The target was the ribosomal silencing factor RsfS from Desulfomonile tiedjei, a member of a family that keeps ribosomal subunits apart. The site was a patch of strands, helices and loops, approached by a nanobody.

Target sequence: MAPEKTSKEKAEVFLRSALFKKAVDPVLIRLEKLTSLTDYFLIVSAGSGKQVKAIAEAIMQEAHDLGIPRLSAEGVQQGSWALLDYGDVIVHVFQKAVREFYDLEGLWAEAPREEFSRDLKEEIEAGANSPEEEDDWD

Starting nanobody: QVQLVESGGGLVRTGGSLRLSCAASGSSSSSYGFKWYRQAPGLQREWIATIISYSLMYYASSVEGRFTGSRENEETVYLYLNNLEPEDTAVYYCEVFDSSDDKAYWGQGTQVTVSS

Residues are numbered sequentially along each chain, without an antibody numbering scheme. Every structure and outcome here was a model's prediction rather than a laboratory measurement. Each mutant was built from the best design so far, called the working design, and compared with it.

## Mutant 1

Y32G, I52L, S53D and L56G were made together. Y32 had grazed the target, I52 lay against target Y102 and L104, S53 hydrogen-bonded to target E74, and L56 rested on target L37 and L83. Computed binding went down sharply, and no reliable pose emerged. Removing a leucine from a hydrophobic patch and placing an acid near a glutamate were both plausible causes.

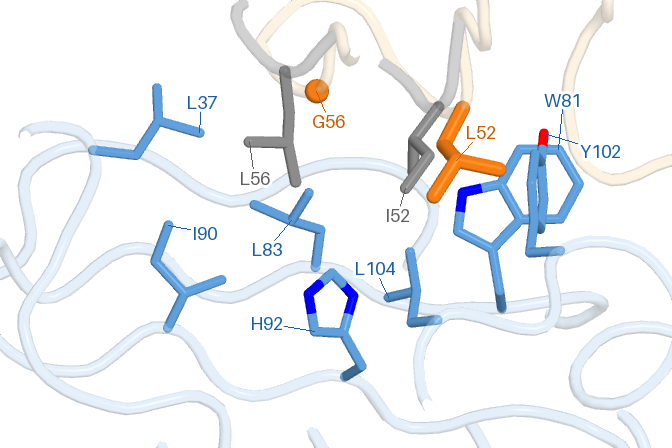
I52L and L56G near target L37, L83 and Y102, with the mutant laid onto the earlier pose; old side chains are gray, new ones orange and target residues blue. The close-ups each come from a single predicted structure, whose polar contacts are dashed; only those that persist from model to model count as bonds in the text.

## Mutant 2

S53G removed the hydroxyl bonded to target E74, while F97L replaced a CDR3 ring touching target A97, V98 and F101. The pair was predicted to bind better and became the working design. L97 still met target V98 and F101, and binder S55 gained a backbone hydrogen bond to target E74. Glycine may have let CDR2 settle differently, though neither swap was tested alone.

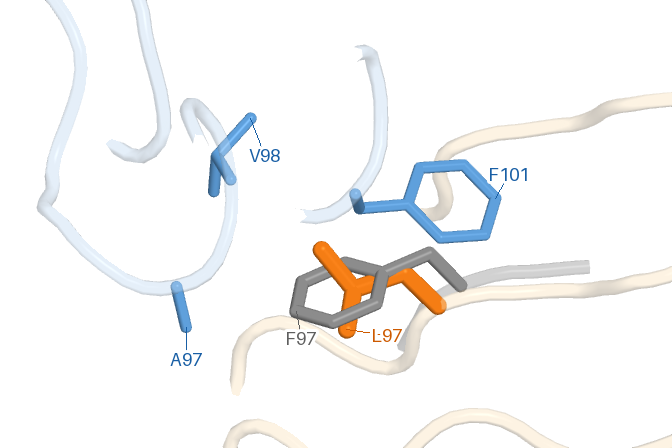
F97L beside target A97, V98 and F101.

## Mutant 3

G33I, F34I and K35A altered CDR1, alongside L56Y. G33 and F34 had only brushed the target, K35 bonded to the backbone of target F101, and L56 covered target L37 and L83. This set was predicted to destabilize the complex. The pose shifted: Y56 hydrogen-bonded to target S72 and D85, but alanine lost the lysine's bond, and binder I52 left target Y102 and L104. The new polar contacts apparently could not repay those losses.

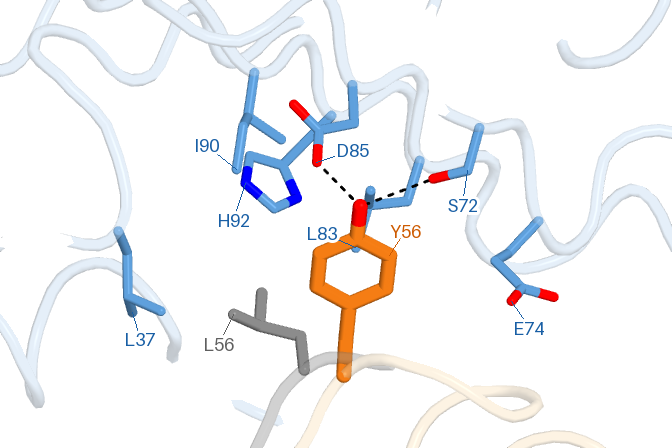
L56Y among target L37, S72, E74, L83 and D85.

## Mutant 4

Next came S29T, T50V, Y54D and Y58S. S29 had no lasting contact, T50 touched target Y102, Y54's backbone bonded to target E74, and Y58 lay on target L104 and L107. The mutant was predicted to bind far worse, and it could not be placed with confidence. Serine probably left the leucines uncovered, and D54 may have repelled target E74.

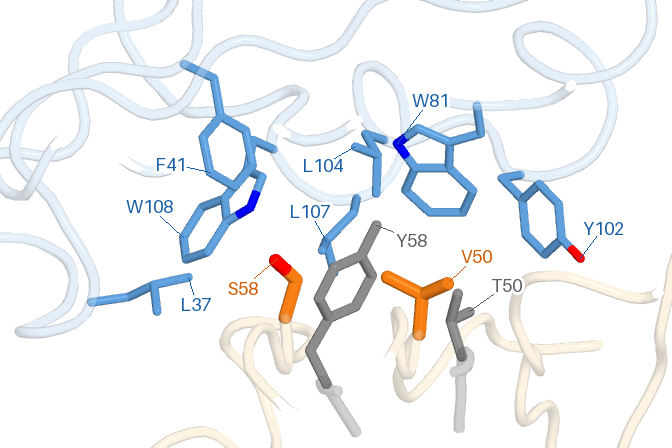
Y58S and T50V near target Y102, L104 and L107.

## Mutant 5

L56F and L97Y put rings in place of leucines that touched target L37 and L83, and target V98 and F101, respectively. Computed binding fell steeply. Both rings reached more of the target, yet binder T50 and I52 lost target Y102, and S55 lost its backbone bond to target E74. The added bulk may have displaced those CDR2 contacts.

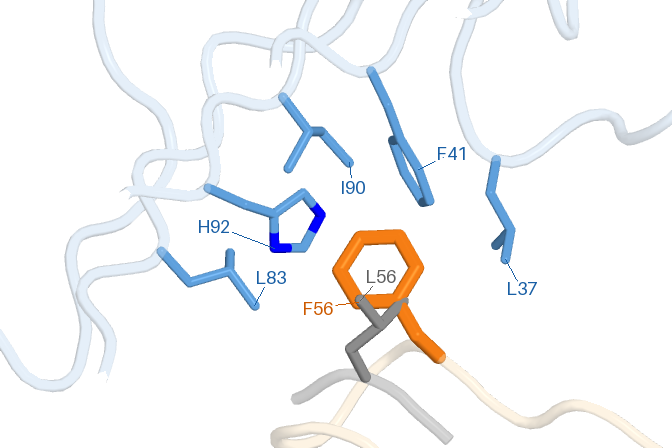
L56F with target L37, F41, L83 and I90.

## Mutant 6

This mutant combined S31H, L56F, Y58F and D102G. S31 had hydrogen-bonded to target S80, L56 met target L37 and L83, Y58 met target L104 and L107, and D102 touched target A97. The swaps were predicted to stabilize the complex, and all four entered the working design.

H31 rested on target Q78 and S80, while G102 hardly reached the target. F56 added target D85 and I90, and F58 added target L37 and F41, plausibly covering the hydrophobic surface more fully. Since L56F appeared here too, mutant 5's drop more likely involved L97Y.

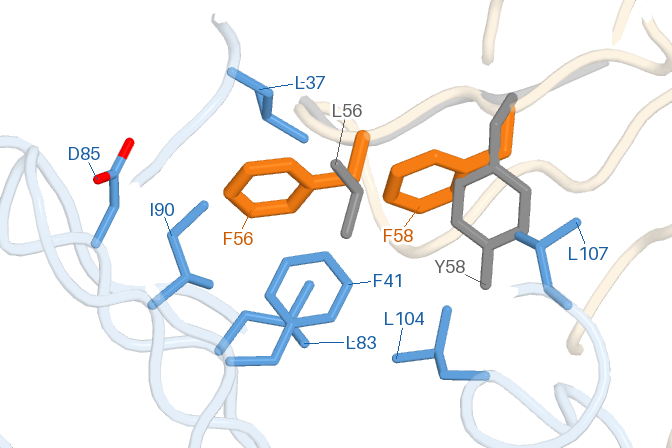
Y58F and L56F against target L37, F41, L83, I90, L104 and L107.

## Mutant 7

G33N and G53S gave side chains to two glycines, both in slight contact with target W81 and Y102. The result was predicted to bind much worse. N33 hydrogen-bonded to target S80 and Y102, and S53 to target E74, but binder H31 and S99 lost target S80. The asparagine may have crowded out its neighbors.

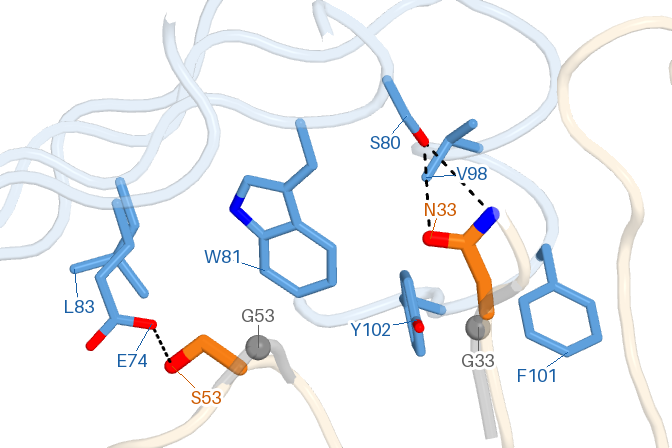
G33N and G53S near target E74, S80, F101 and Y102.

## Mutant 8

S55R replaced a serine bonded to target E74 through both backbone and side chain, and E95V replaced a glutamate lying against target F101. Computed binding went down a long way. V95 kept its contact and R55 formed a salt bridge with target D85, but the pose moved, and binder H31 and T50 lost their partners. Giving up the bonds to target E74 may have outweighed the new charge pair.

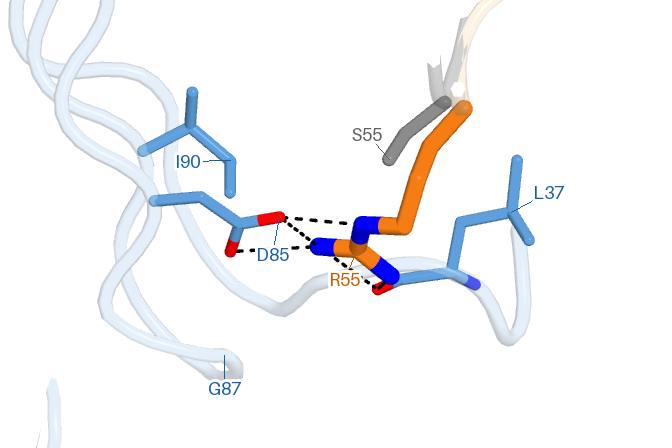
S55R near target L37 and D85, with the old binder laid onto the new pose.

## Mutant 9

H31S, G53S and F56L restored starting residues, joined by A104S. H31 had touched target Q78 and S80, G53 grazed target E74, F56 spanned target L37, L83, D85 and I90, and A104 met target F101. Computed binding barely moved, so the working design stayed. L56 covered less, but S31 and S53 hydrogen-bonded to target S80 and E74, perhaps compensating. That tolerance of S53 pointed toward G33N as the trouble in mutant 7.

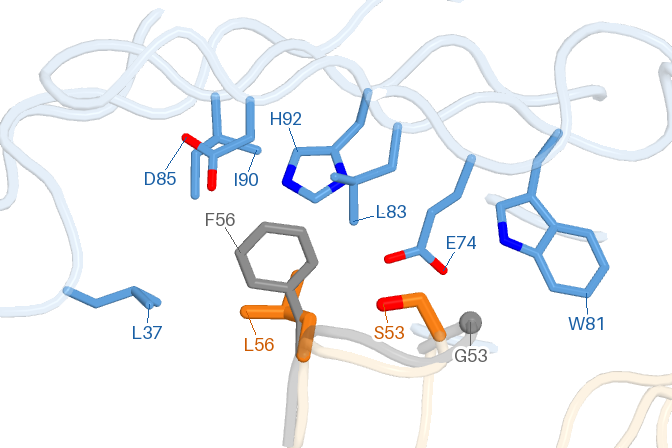
F56L and G53S near target L37, E74, L83 and I90.

## Mutant 10

The swaps were H31F, I51L, S55T and L97E. H31 had sat on target Q78 and S80, I51's backbone bonded to target Y102, S55 held target E74, and L97 touched target V98 and F101. They were predicted to destabilize the complex severely, and no dependable pose was found. Burying a charge against the hydrophobic helix residues was one likely cost.

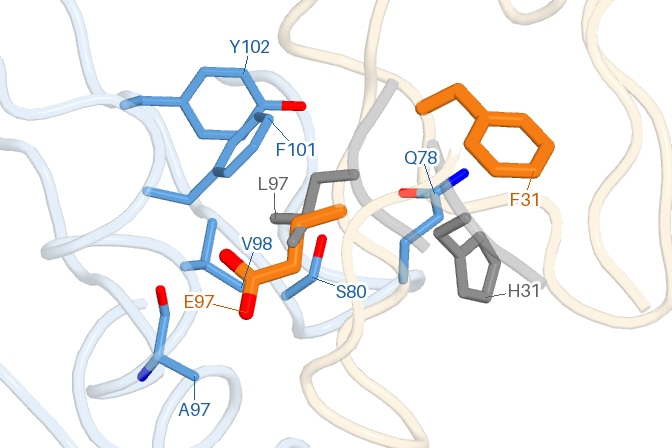
L97E and H31F near target Q78, S80, V98 and F101.

## Mutant 11

T50V, G53D, F56L and A104V changed residues that touched target Y102, E74, the patch around L83, and F101, respectively. This mutant was predicted to bind far worse. D53 sat close to the like charge of target E74, the pose shifted, and L56 kept only target L83. Repulsion would fit mutant 1 as well, although T50V had also appeared in an earlier steep drop.

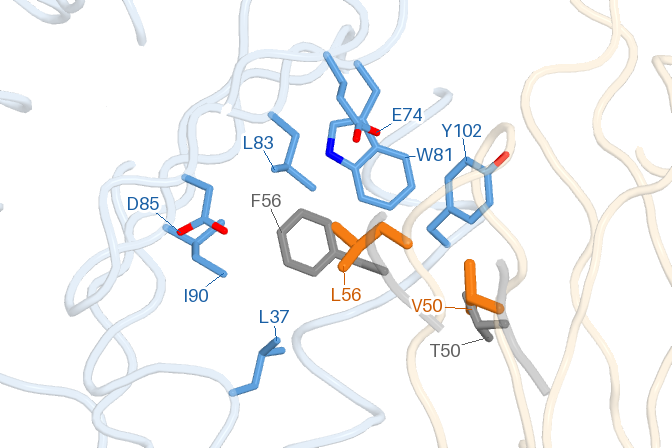
F56L and T50V near target L37, L83 and Y102.

## Mutant 12

H31D accompanied G53S, F56L and A104S, replacing the histidine on target Q78 and S80 and again altering contacts with target E74, L83 and F101. Computed binding stayed about level, and nothing was carried forward. D31 hydrogen-bonded to target S80, as serine had in the otherwise identical mutant 9. Either small polar residue seemed to suit this loop.

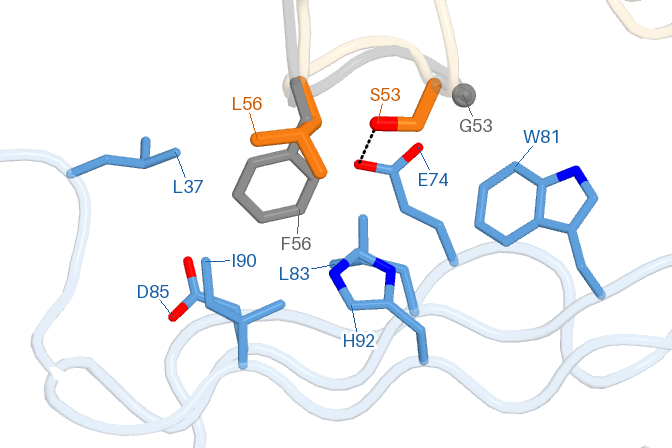
F56L and G53S beside target E74, L83, D85 and I90.

## Mutant 13

G33V, I52L, S55M and E95L came together. G33 had skimmed target F101 and Y102, I52 contacted target L83, Y102 and L104, S55 bonded to target E74, and E95 touched target F101. Computed binding dropped heavily, leaving no trustworthy pose. Each position had already been changed in a mutant with poorer predicted binding, so no single cause could be picked out.

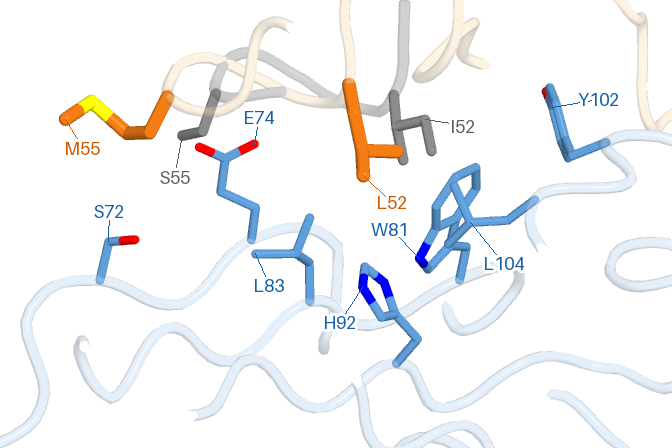
I52L and S55M near target E74, L83, Y102 and L104.

## Mutant 14

Here the swaps were I52Y, Y54K, F58L and G102I. I52 and F58 had shared target L104 within the hydrophobic patch, Y54's backbone bonded to target E74, and G102 grazed target A97. The mutant was predicted to bind about as well, and was not kept. L58 nearly lost contact, but Y52 lay on target E74, W81 and L83, and I102 reached target A97, possibly balancing the loss. K54 kept the backbone bond, which needs no particular side chain.

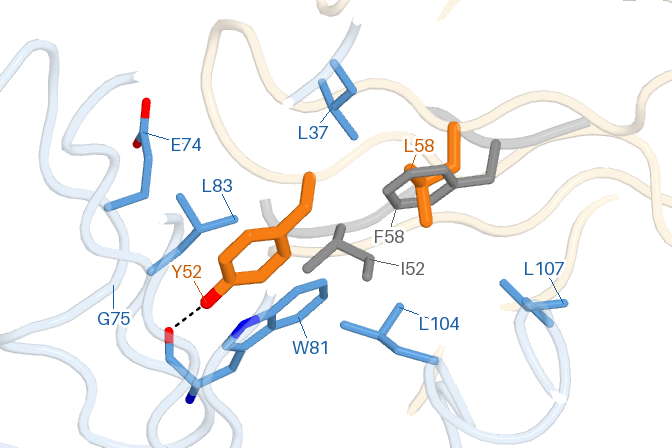
I52Y and F58L near target E74, W81, L83, L104 and L107.

## Mutant 15

H31Y, I51P, F58D and V96I were tried next. H31 had met target Q78 and S80, I51's backbone bonded to target Y102, F58 covered target L37, F41, L104 and L107, and V96 brushed target F101. Computed binding went down. Y31 gained a hydrogen bond to target Y102, but P51 lost one, D58 touched only target L107, and binder I52 left its hydrophobic partners. A charge probably suited that patch poorly.

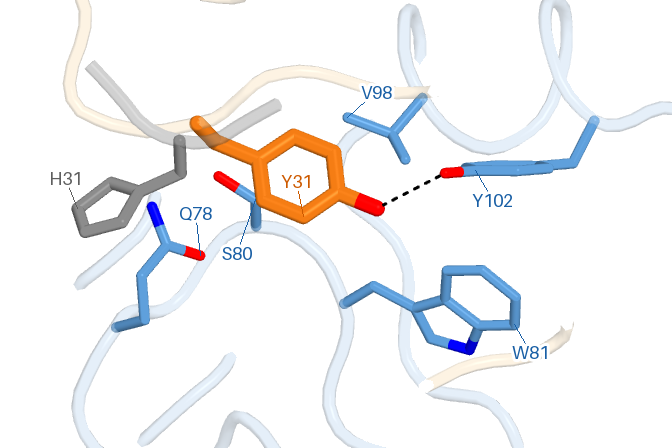
H31Y with target Q78, S80, V98 and Y102.

## Mutant 16

I51V and I52M changed the residue whose backbone bonded to target Y102 and its neighbor on target L83, Y102 and L104. They were predicted to leave the complex about as stable, and the working design stood. V51 lost the bond while M52 reached further, to target H92 and F94, perhaps an even trade.

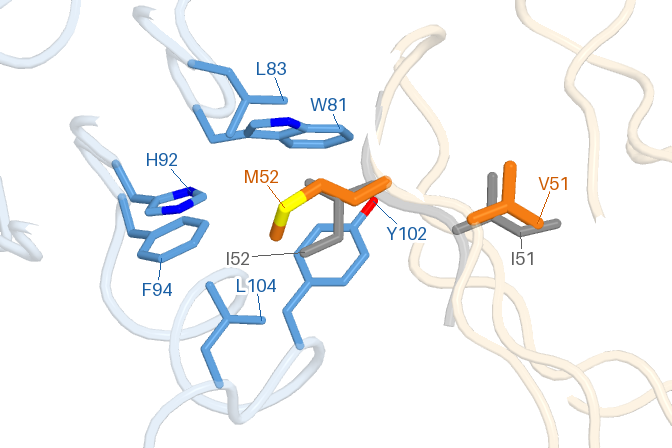
I52M and I51V near target L83, H92, F94, Y102 and L104.

## The resulting design

Mutant 6 was the best overall, carrying S31H, S53G, L56F, Y58F, F97L and D102G. It was predicted to bind far better than the start, with a confidently modelled interface.

Final nanobody: QVQLVESGGGLVRTGGSLRLSCAASGSSSSHYGFKWYRQAPGLQREWIATIIGYSFMFYASSVEGRFTGSRENEETVYLYLNNLEPEDTAVYYCEVLDSSDGKAYWGQGTQVTVSS

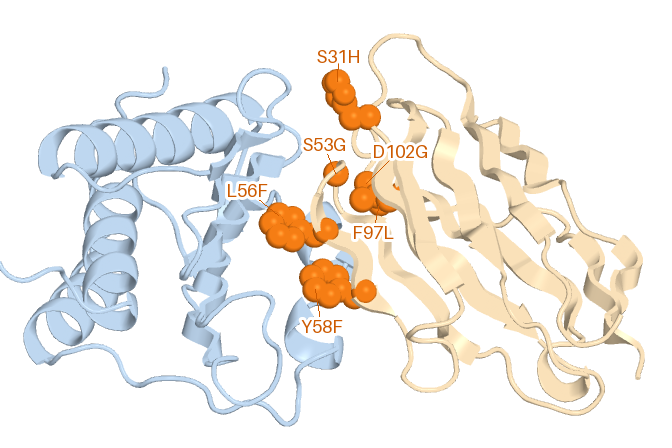
The whole final complex, with the target pale blue, the binder pale orange and side chains that differ from the start as orange spheres.

The predictions favored hydrophobic cover over target L37, F41, L83, I90, L104 and L107. Binder positions 52, 56 and 58 supplied it, helped by framework W47. Isoleucine at 52 and phenylalanine at 56 and 58 served well, and methionine or tyrosine at 52 and leucine at 56 or 58 were tolerated in combination. Around target V98, F101 and Y102, the favored binder residues were K35, T50, E95 and L97. At the polar edge, the models favored S55 bonded to target E74, glycine or serine at 53, and histidine, serine or aspartate at 31, facing target S80.

The predictions argued against any side chain tried at 33, leucine at 52, aspartate at 53, serine or aspartate at 58, tyrosine or glutamate at 97, and replacing T50, S55 or E95. Because the swaps came in groups, these remained inferences. New hydrogen bonds or a salt bridge did not raise computed binding in mutants whose pose shifted away from established contacts.